# Designing a minibinder around a tryptophan

A tryptophan on a short helix is the landmark of this site on the target, an alpha fucosidase A-like C-terminal domain-containing protein from Actinomycetes. Nearby lie a strand edge and an alanine-rich helix, and facing them is a 91-residue minibinder. All structures and binding effects described here are computed predictions, not measurements.

Target sequence: MGGPAAALEMILYSRPGVIELLPALPRAWAAKGSVRGIGARGGFEVDLSWRDGKAYAATVRSVGGTATELRAGDFRKRLTLKAGQTVTVRIP

Starting binder: SREYYERRRPEFEAAEARLTAERAEDPEEARRLRRGLRSMREAKARGVRLYVNGRPTPFGPEGDPEAQVRAAFEWYDSDPEFREAFLRAAQ

Predicted structure:
């Protein structure tokens, strides 16, 4: 059972140390889309964009978190952020 | 933003209650629908915005409280993936 953020878990899943993009993106939504301001556990806020079922860009902003691993399919990237820092990641 | 949703909270709660009562067939369904609507409102108050296929979802721009609740039910009725997400949020 999920809390208030459970509705968005099709687009972003998180736990301390991990942010996974588009873990369950519905096929009906796959052509294109974006989300802004979605909270991620570990102290982060994320914007992301997708096309053809794949994330192509994400912006991760620390709201207290300092480290996490960003995942999108087989892509993985370790992020280390200072408090308040924003990092934009292009996903091949 | 957060201030907008706090200032208009009575209007949102009134619209949520009325429009849910018009559609729900029993008290348990009414409570579930109300929880989902509140969950969406709280996410929007935190700044969450979701766009799909070039159009805003009910996690979209700020607007008239009643219009926003009606849009949520329109998506609930017409988009199975949104309906599933909505019901998950209502738990």
């Amino acid at each position: 059972m999920g809390g208030p953020a459970a509705a968005l878990e099709m687009i972003l899943y998180s736990r301390p140390g991990v942010i996974e993009l588009l873990p369950a993106l519905p096929r009906a939504w796959a052509a294109k889309g974006s989300v802004r301001g979605i909270g991620a556990r570990g102290g982060f806020e994320v914007d992301l964009s997708w096309r053809d079922g794949k994330a192509y860009a994400a912006t991760v902003r620390s709201v207290g978190g300092t480290a996490t691993e960003l995942r999108a399919g087989d892509f993985r990237k370790r992020l280390t952020l200072k408090a308040g820092q924003t990092v934009t990641v292009r996903i091949p | 933003s957060r201030e907008y949703y706090e200032r208009r909270r009575p209007e949102f709660e009134a619209a949520e209650a009325r429009l849910t009562a018009e559609r729900a067939e029993d008290p348990e369904e009414a409570r579930r629908l109300r929880r989902g609507l509140r969950s969406m409102r709280e996410a929007k108050a935190r700044g969450v915005r979701l766009y799909v296929n070039g159009r805003p979802t009910p996690f979209g721009p700020e607007g008239d409280p009643e219009a926003q609740v009606r849009a949520a039910f329109e998506w609930y009725d017409s988009d199975p993936e949104f309906r599933e997400a909505f019901l998950r949020a209502a738990q």

The binder's first strand pairs with the target's backbone at Ser34 and Arg36. Its fourth helix lies against target Ala7, Pro26 and the tryptophan, Trp29, while its second helix meets target Pro4. Each variant mutates the binder and is compared with the running best.

## Beside the tryptophan and along the strand

What does Glu81Asp do in the binder's fourth helix?

Result: Predicted affinity rises sharply, and this variant becomes the running best. Both side chains rest against target Pro26 and Trp29, and both are negatively charged. Aspartate is one methylene shorter, which suggests that a compact residue fits better beside these rings.

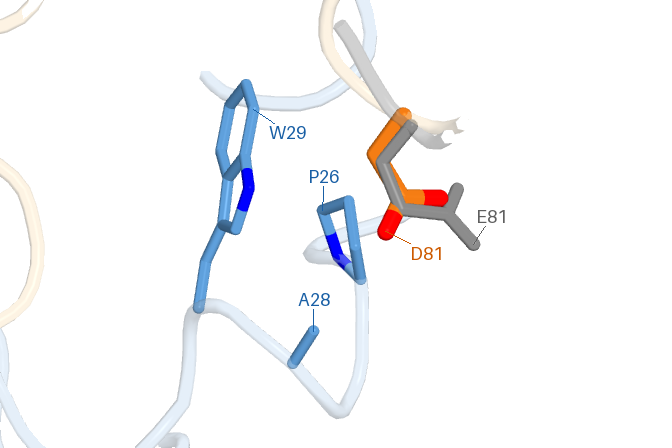
Glu81Asp, with the old side chain in gray, the new one in orange, and target Pro26, Ala28 and Trp29 in blue. These views use one predicted model apiece and draw its polar contacts as dashes; the discussion ignores those that don't recur across predictions.

How does Arg49Lys fare on the binder's first strand?

Result: It comes out far behind in the prediction, so arginine stays. Lysine keeps the positive charge and the backbone hydrogen bond to target Arg36, leaving the loss unexplained by the contacts.

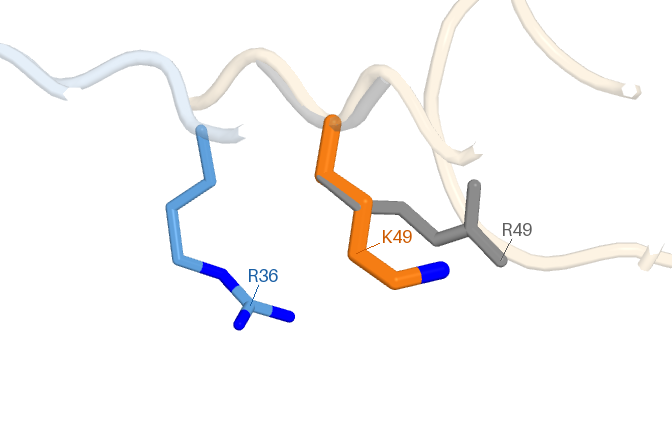
Arg49Lys beside target Arg36.

What follows from Ala85Val in the fourth helix?

Result: The modelled interaction gets stronger, and valine is carried forward. Alanine reaches only target Ala7, whereas valine also meets Leu8 and Met10, so its branched side chain probably fills this hydrophobic patch more fully. Elsewhere, binder Arg49, Val52 and Arg88 gain contact with target Arg36, Trp50 and Ala7, respectively.

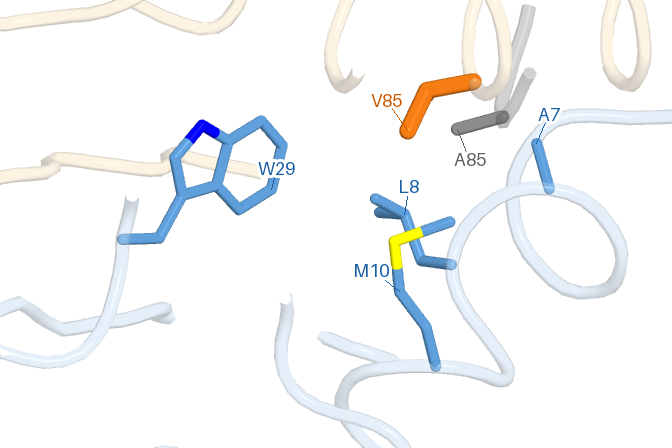
Ala85Val with target Ala7, Leu8, Met10 and Trp29.

## The binder's loops and their neighbors

What about Asn53His, in the loop after the first strand?

Result: This variant is predicted to bind more weakly and is set aside. Histidine preserves the hydrogen bonds to the backbone of target Ala28 and Lys32. However, binder Arg49 and Val52 lose their packing against target Arg36 and Trp50, perhaps because the bulkier ring nudges the strand.

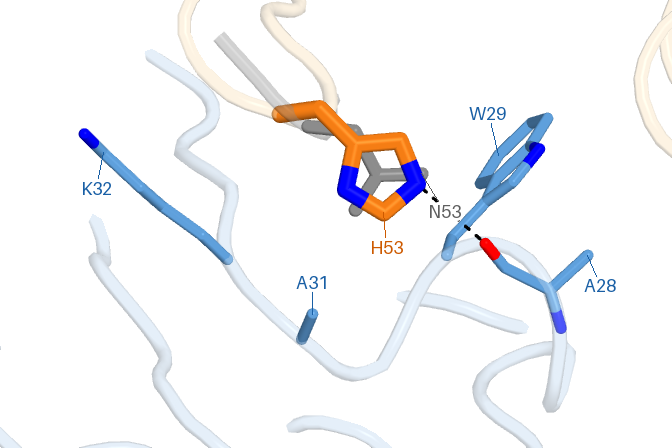
Asn53His among target Ala28, Trp29, Ala31 and Lys32.

How does Asp79Asn/Asp81Glu, spanning a loop and the fourth helix, compare?

Result: Predicted affinity falls steeply, and neither mutation is kept. Binder Asp79 forms a hydrogen bond with target Trp29, but asparagine makes no lasting contact. Binder Glu81 retains only target Pro26, while binder Trp75 and Phe82 now meet the tryptophan, suggesting a rearrangement. Because the pair also undoes Glu81Asp, the loss cannot be assigned to asparagine alone.

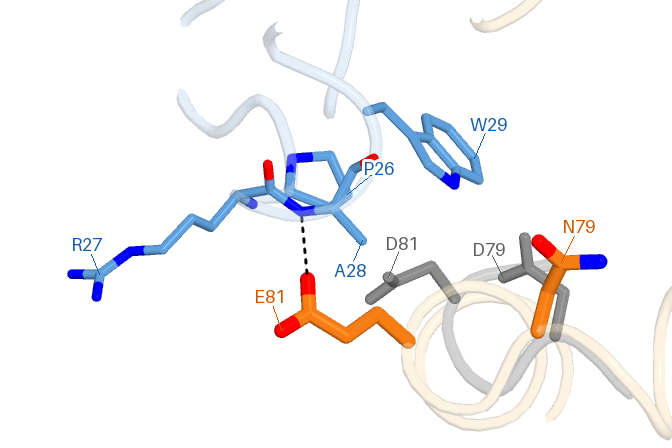
Asp79Asn/Asp81Glu with target Pro26, Arg27, Ala28 and Trp29.

What does the loop mutation Asp64Ser do?

Result: Predicted affinity is essentially unchanged, and the running best stands. Neither residue has a lasting contact with the target, which may be why removing the charge matters little. Binder Arg49 loses its packing against target Arg36 at no evident cost.

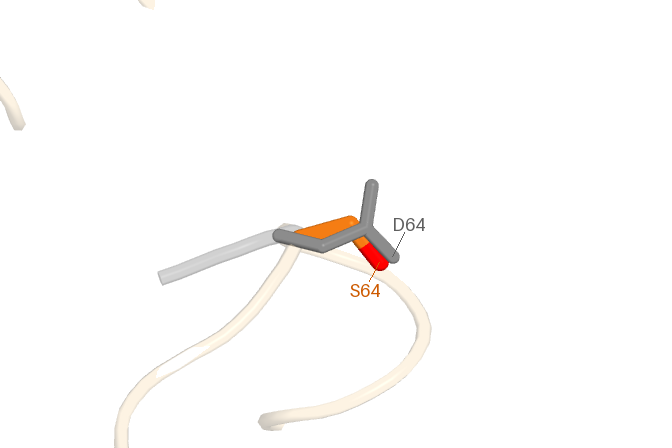
Asp64Ser, with no target residue close enough to draw.

What happens with Phe59Tyr/Gln91Arg, in a loop and at the binder's C-terminus?

Result: The pair comes out ahead in the prediction, and both mutations join the running best. Binder Phe59 touches target Leu8 in the starting design but has no steady partner by this stage, and tyrosine, with its added hydroxyl, only grazes target Ala7. Neither residue at position 91 holds a target contact. These contacts do not explain the gain, and neither mutation can take sole credit.

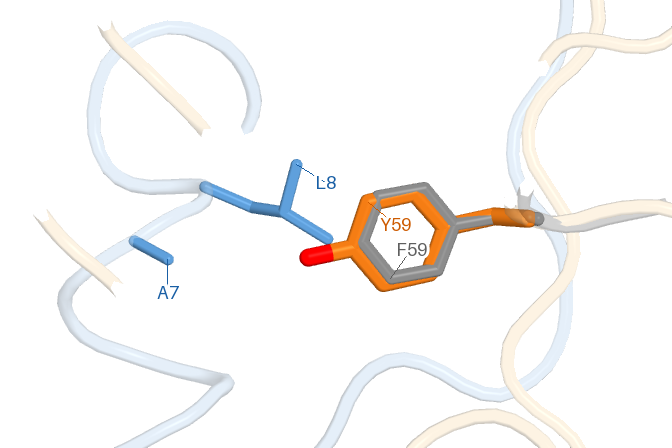
Phe59Tyr near target Ala7 and Leu8.

## Across from target Arg36 and Trp29

What does reversing a charge on the first strand with Arg49Glu do?

Result: Predicted affinity decreases, so arginine is retained. Glutamate keeps the backbone hydrogen bond to target Arg36 and adds a salt bridge to it. Since lysine also loses here, charge alone cannot account for the preference. Arginine's length or flat guanidinium group may matter, though the contacts do not show how.

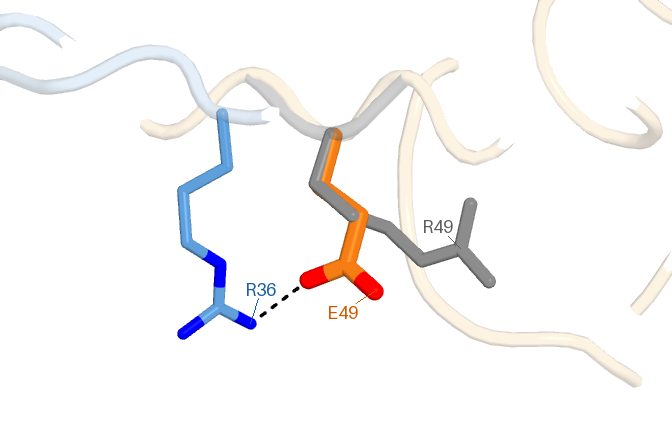
Arg49Glu beside target Arg36.

How does Asp81Glu fare on its own in the fourth helix?

Result: The modelled interaction gets much weaker, and aspartate remains. Glutamate still lies against target Pro26 and Trp29, but neighboring binder Asp79 loses its packing against the tryptophan. The extra methylene may disturb that close fit. This reversal could also account for much of the loss with Asp79Asn/Asp81Glu.

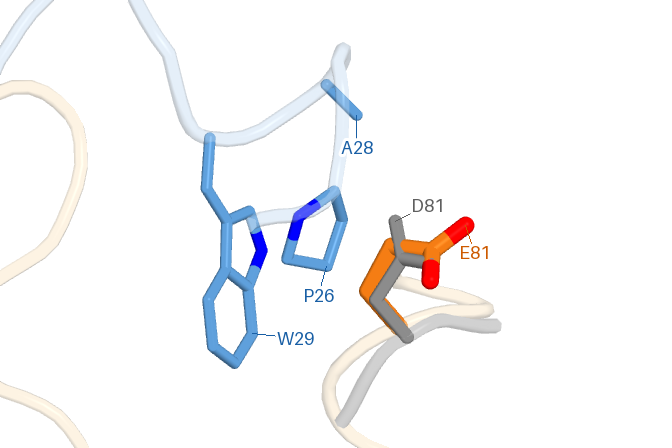
Asp81Glu with target Pro26, Ala28 and Trp29.

What does Asp79Glu do in the adjoining loop?

Result: The variant is predicted to bind far more weakly and is dropped. Aspartate both hydrogen-bonds to target Trp29 and nestles against it, whereas glutamate only brushes it. A carboxylate can accept a hydrogen bond from tryptophan's ring NH, but distance and angle matter, and the longer side chain probably misplaces it.

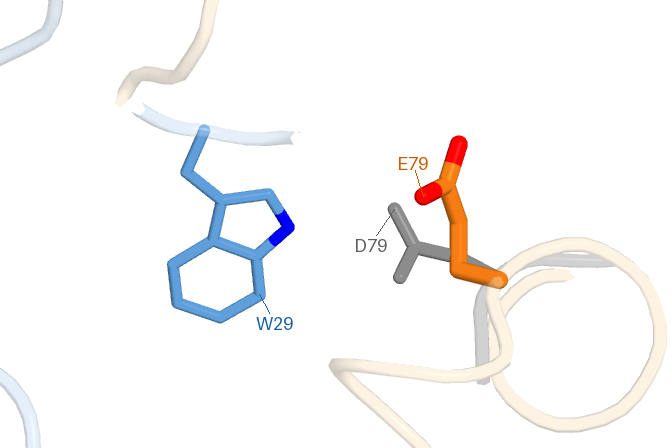
Asp79Glu next to target Trp29.

What comes of Arg46Met/Phe82Thr, in the second and fourth helices?

Result: Predicted affinity falls a long way, and the running best is unchanged. Methionine gives up arginine's contact with target Pro4. Threonine forms a hydrogen bond with target Trp29, which phenylalanine only skims, but binder Asp79 and Asp81 lose their hold on that ring. The new bond may displace a better arrangement, although the effects of the two mutations cannot be separated.

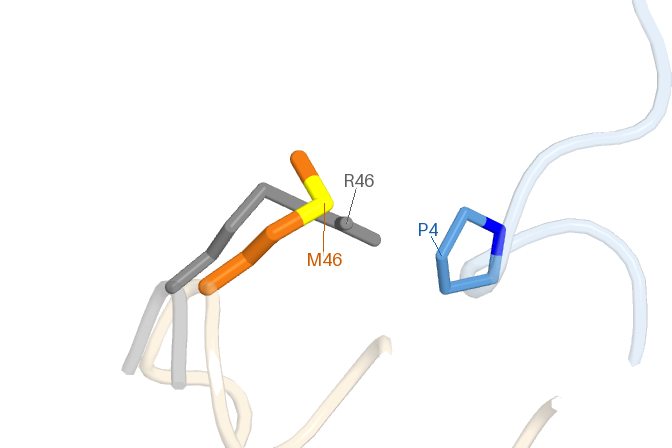
Arg46Met near target Pro4.

What happens when Asp81Ala removes a carboxylate from the fourth helix?

Result: The prediction is about level, and the running best keeps aspartate. Alanine still touches target Pro26 and Trp29, while binder Val85 gains contact with that tryptophan and binder Leu50 with target Ile11. Together with the glutamate variants, this suggests that position 81 needs a short side chain more than a negative charge.

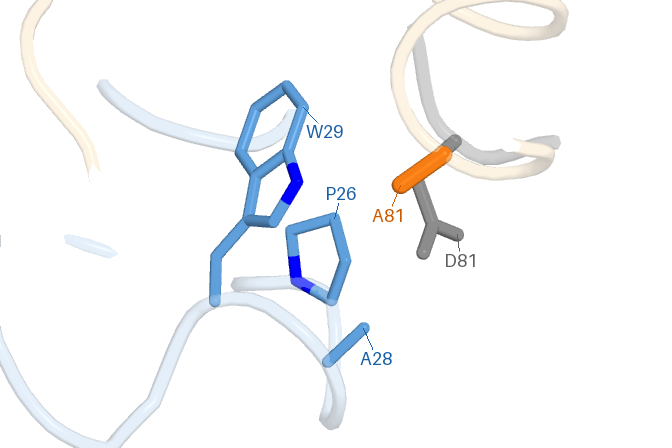
Asp81Ala with target Pro26, Ala28 and Trp29.

## The second helix and the loops flanking the strand

How does Val48Ala fare, just before the first strand?

Result: It comes out far behind in the prediction, so valine stays. Valine lightly touches target Leu8, Arg36, Gly37 and Ile38, and alanine no longer reaches Leu8. Binder Ala43, Asp79 and Val85 also lose packing against target Pro4, Trp29 and Ala7, respectively. Such scattered losses suggest that valine's bulk helps seat the whole binder.

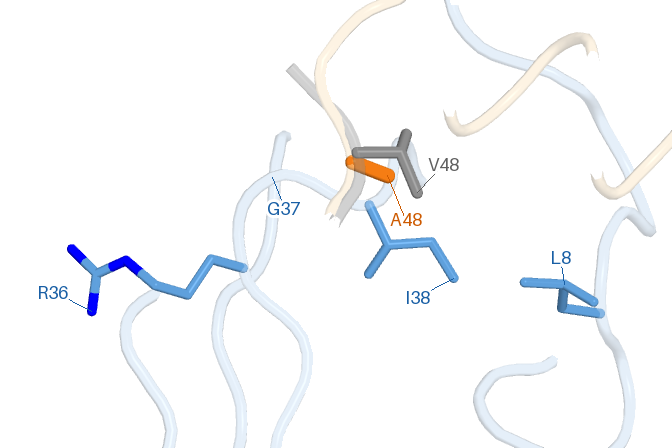
Val48Ala among target Leu8, Arg36, Gly37 and Ile38.

What does Ala43Gly do in the second helix?

Result: Predicted affinity holds roughly steady, and the mutation is not adopted. Without the methyl group, contact with target Pro4 becomes faint, while binder Arg88 gains a salt bridge to target Glu9. The methyl may contribute little, or the changes may offset each other.

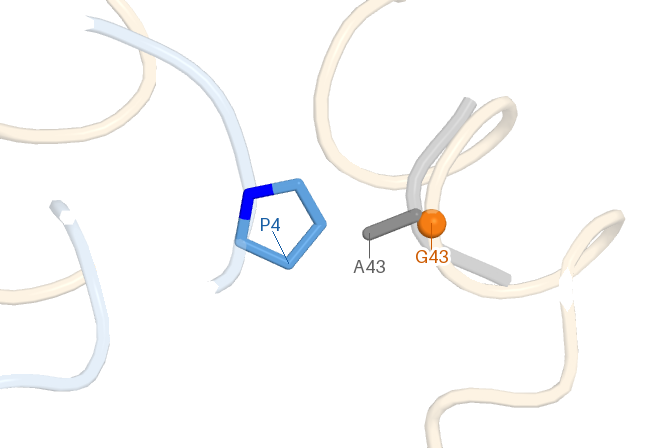
Ala43Gly beside target Pro4.

What about Gly36Ala, earlier in the same helix?

Result: Predicted affinity decreases greatly, and glycine is kept. Neither residue has a steady target contact, yet binder Val52, Asp79 and Val85 lose packing against target Trp50, Trp29 and Leu8, respectively. Alanine usually suits a helix, so one possibility is that its methyl crowds the binder's own fold and shifts the interface indirectly.

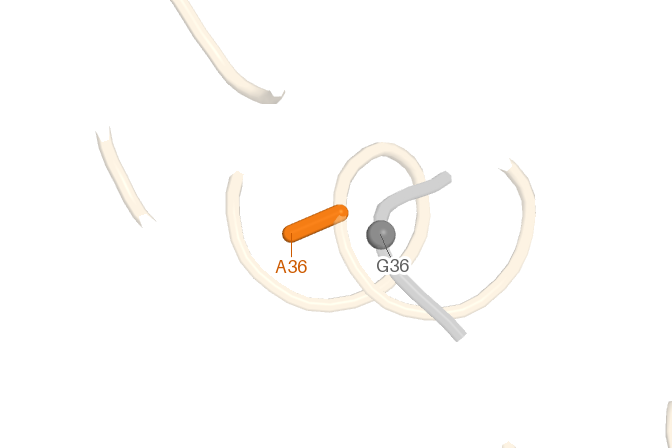
Gly36Ala, with no target residue near enough to be shown.

What does Gly54Glu do in the loop after the first strand?

Result: The modelled interaction gets far weaker, so the running best stands. Glycine only grazes target Lys32, whereas glutamate lies against it and forms a salt bridge. Meanwhile, binder Asp79 and Arg88 lose packing against target Trp29 and Ala7. Glycine allows backbone angles that strain other residues, and this loop may depend on that freedom.

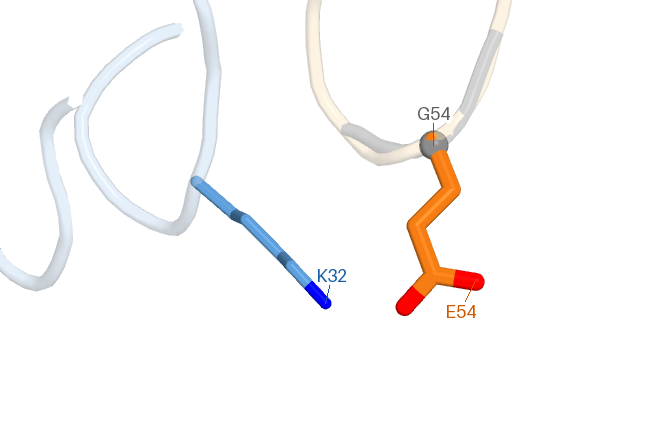
Gly54Glu beside target Lys32.

## The whole interface

The overall best design carries Phe59Tyr/Glu81Asp/Ala85Val/Gln91Arg. It is predicted to bind far more tightly than the starting design, and its interface is modelled with confidence.

Final binder: SREYYERRRPEFEAAEARLTAERAEDPEEARRLRRGLRSMREAKARGVRLYVNGRPTPYGPEGDPEAQVRAAFEWYDSDPDFREVFLRAAR

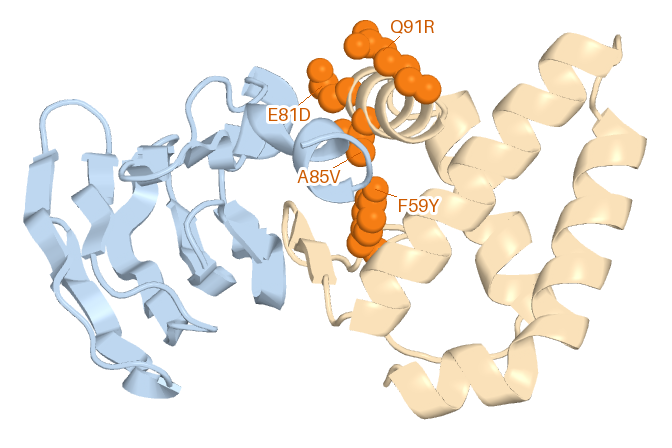
The final complex, with the target in pale blue, the binder in pale orange, and side chains that differ from the start as orange spheres.

The predictions favor a binder that pairs with the target's strand edge and surrounds its tryptophan. Binder Arg49, Tyr51 and Asn53 make backbone hydrogen bonds to target Arg36, Ser34 and Lys32, while the binder's hydrophobic Leu50 and Val52 lie against target Trp29. Even where the backbone does the bonding, side chains matter: arginine is preferred to lysine or glutamate at binder position 49, and asparagine to histidine at 53.

Beside the tryptophan, the predictions favor a hydrogen-bonding aspartate at binder position 79 and a short residue, aspartate or alanine, at 81. Valine at 85 suits the hydrophobic patch of target Ala7, Leu8 and Met10. Binder Tyr59 and Arg91 are supported only as a pair.

The changes to avoid in the binder are glutamate at 79 or 81, trimming Val48, and adding side chains at Gly36 or Gly54. Salt bridges to target Arg36 and Lys32 both appear in variants with lower predicted affinity, so the predictions favor preserving the fit around target Trp29 and along the strand over adding these charge pairs.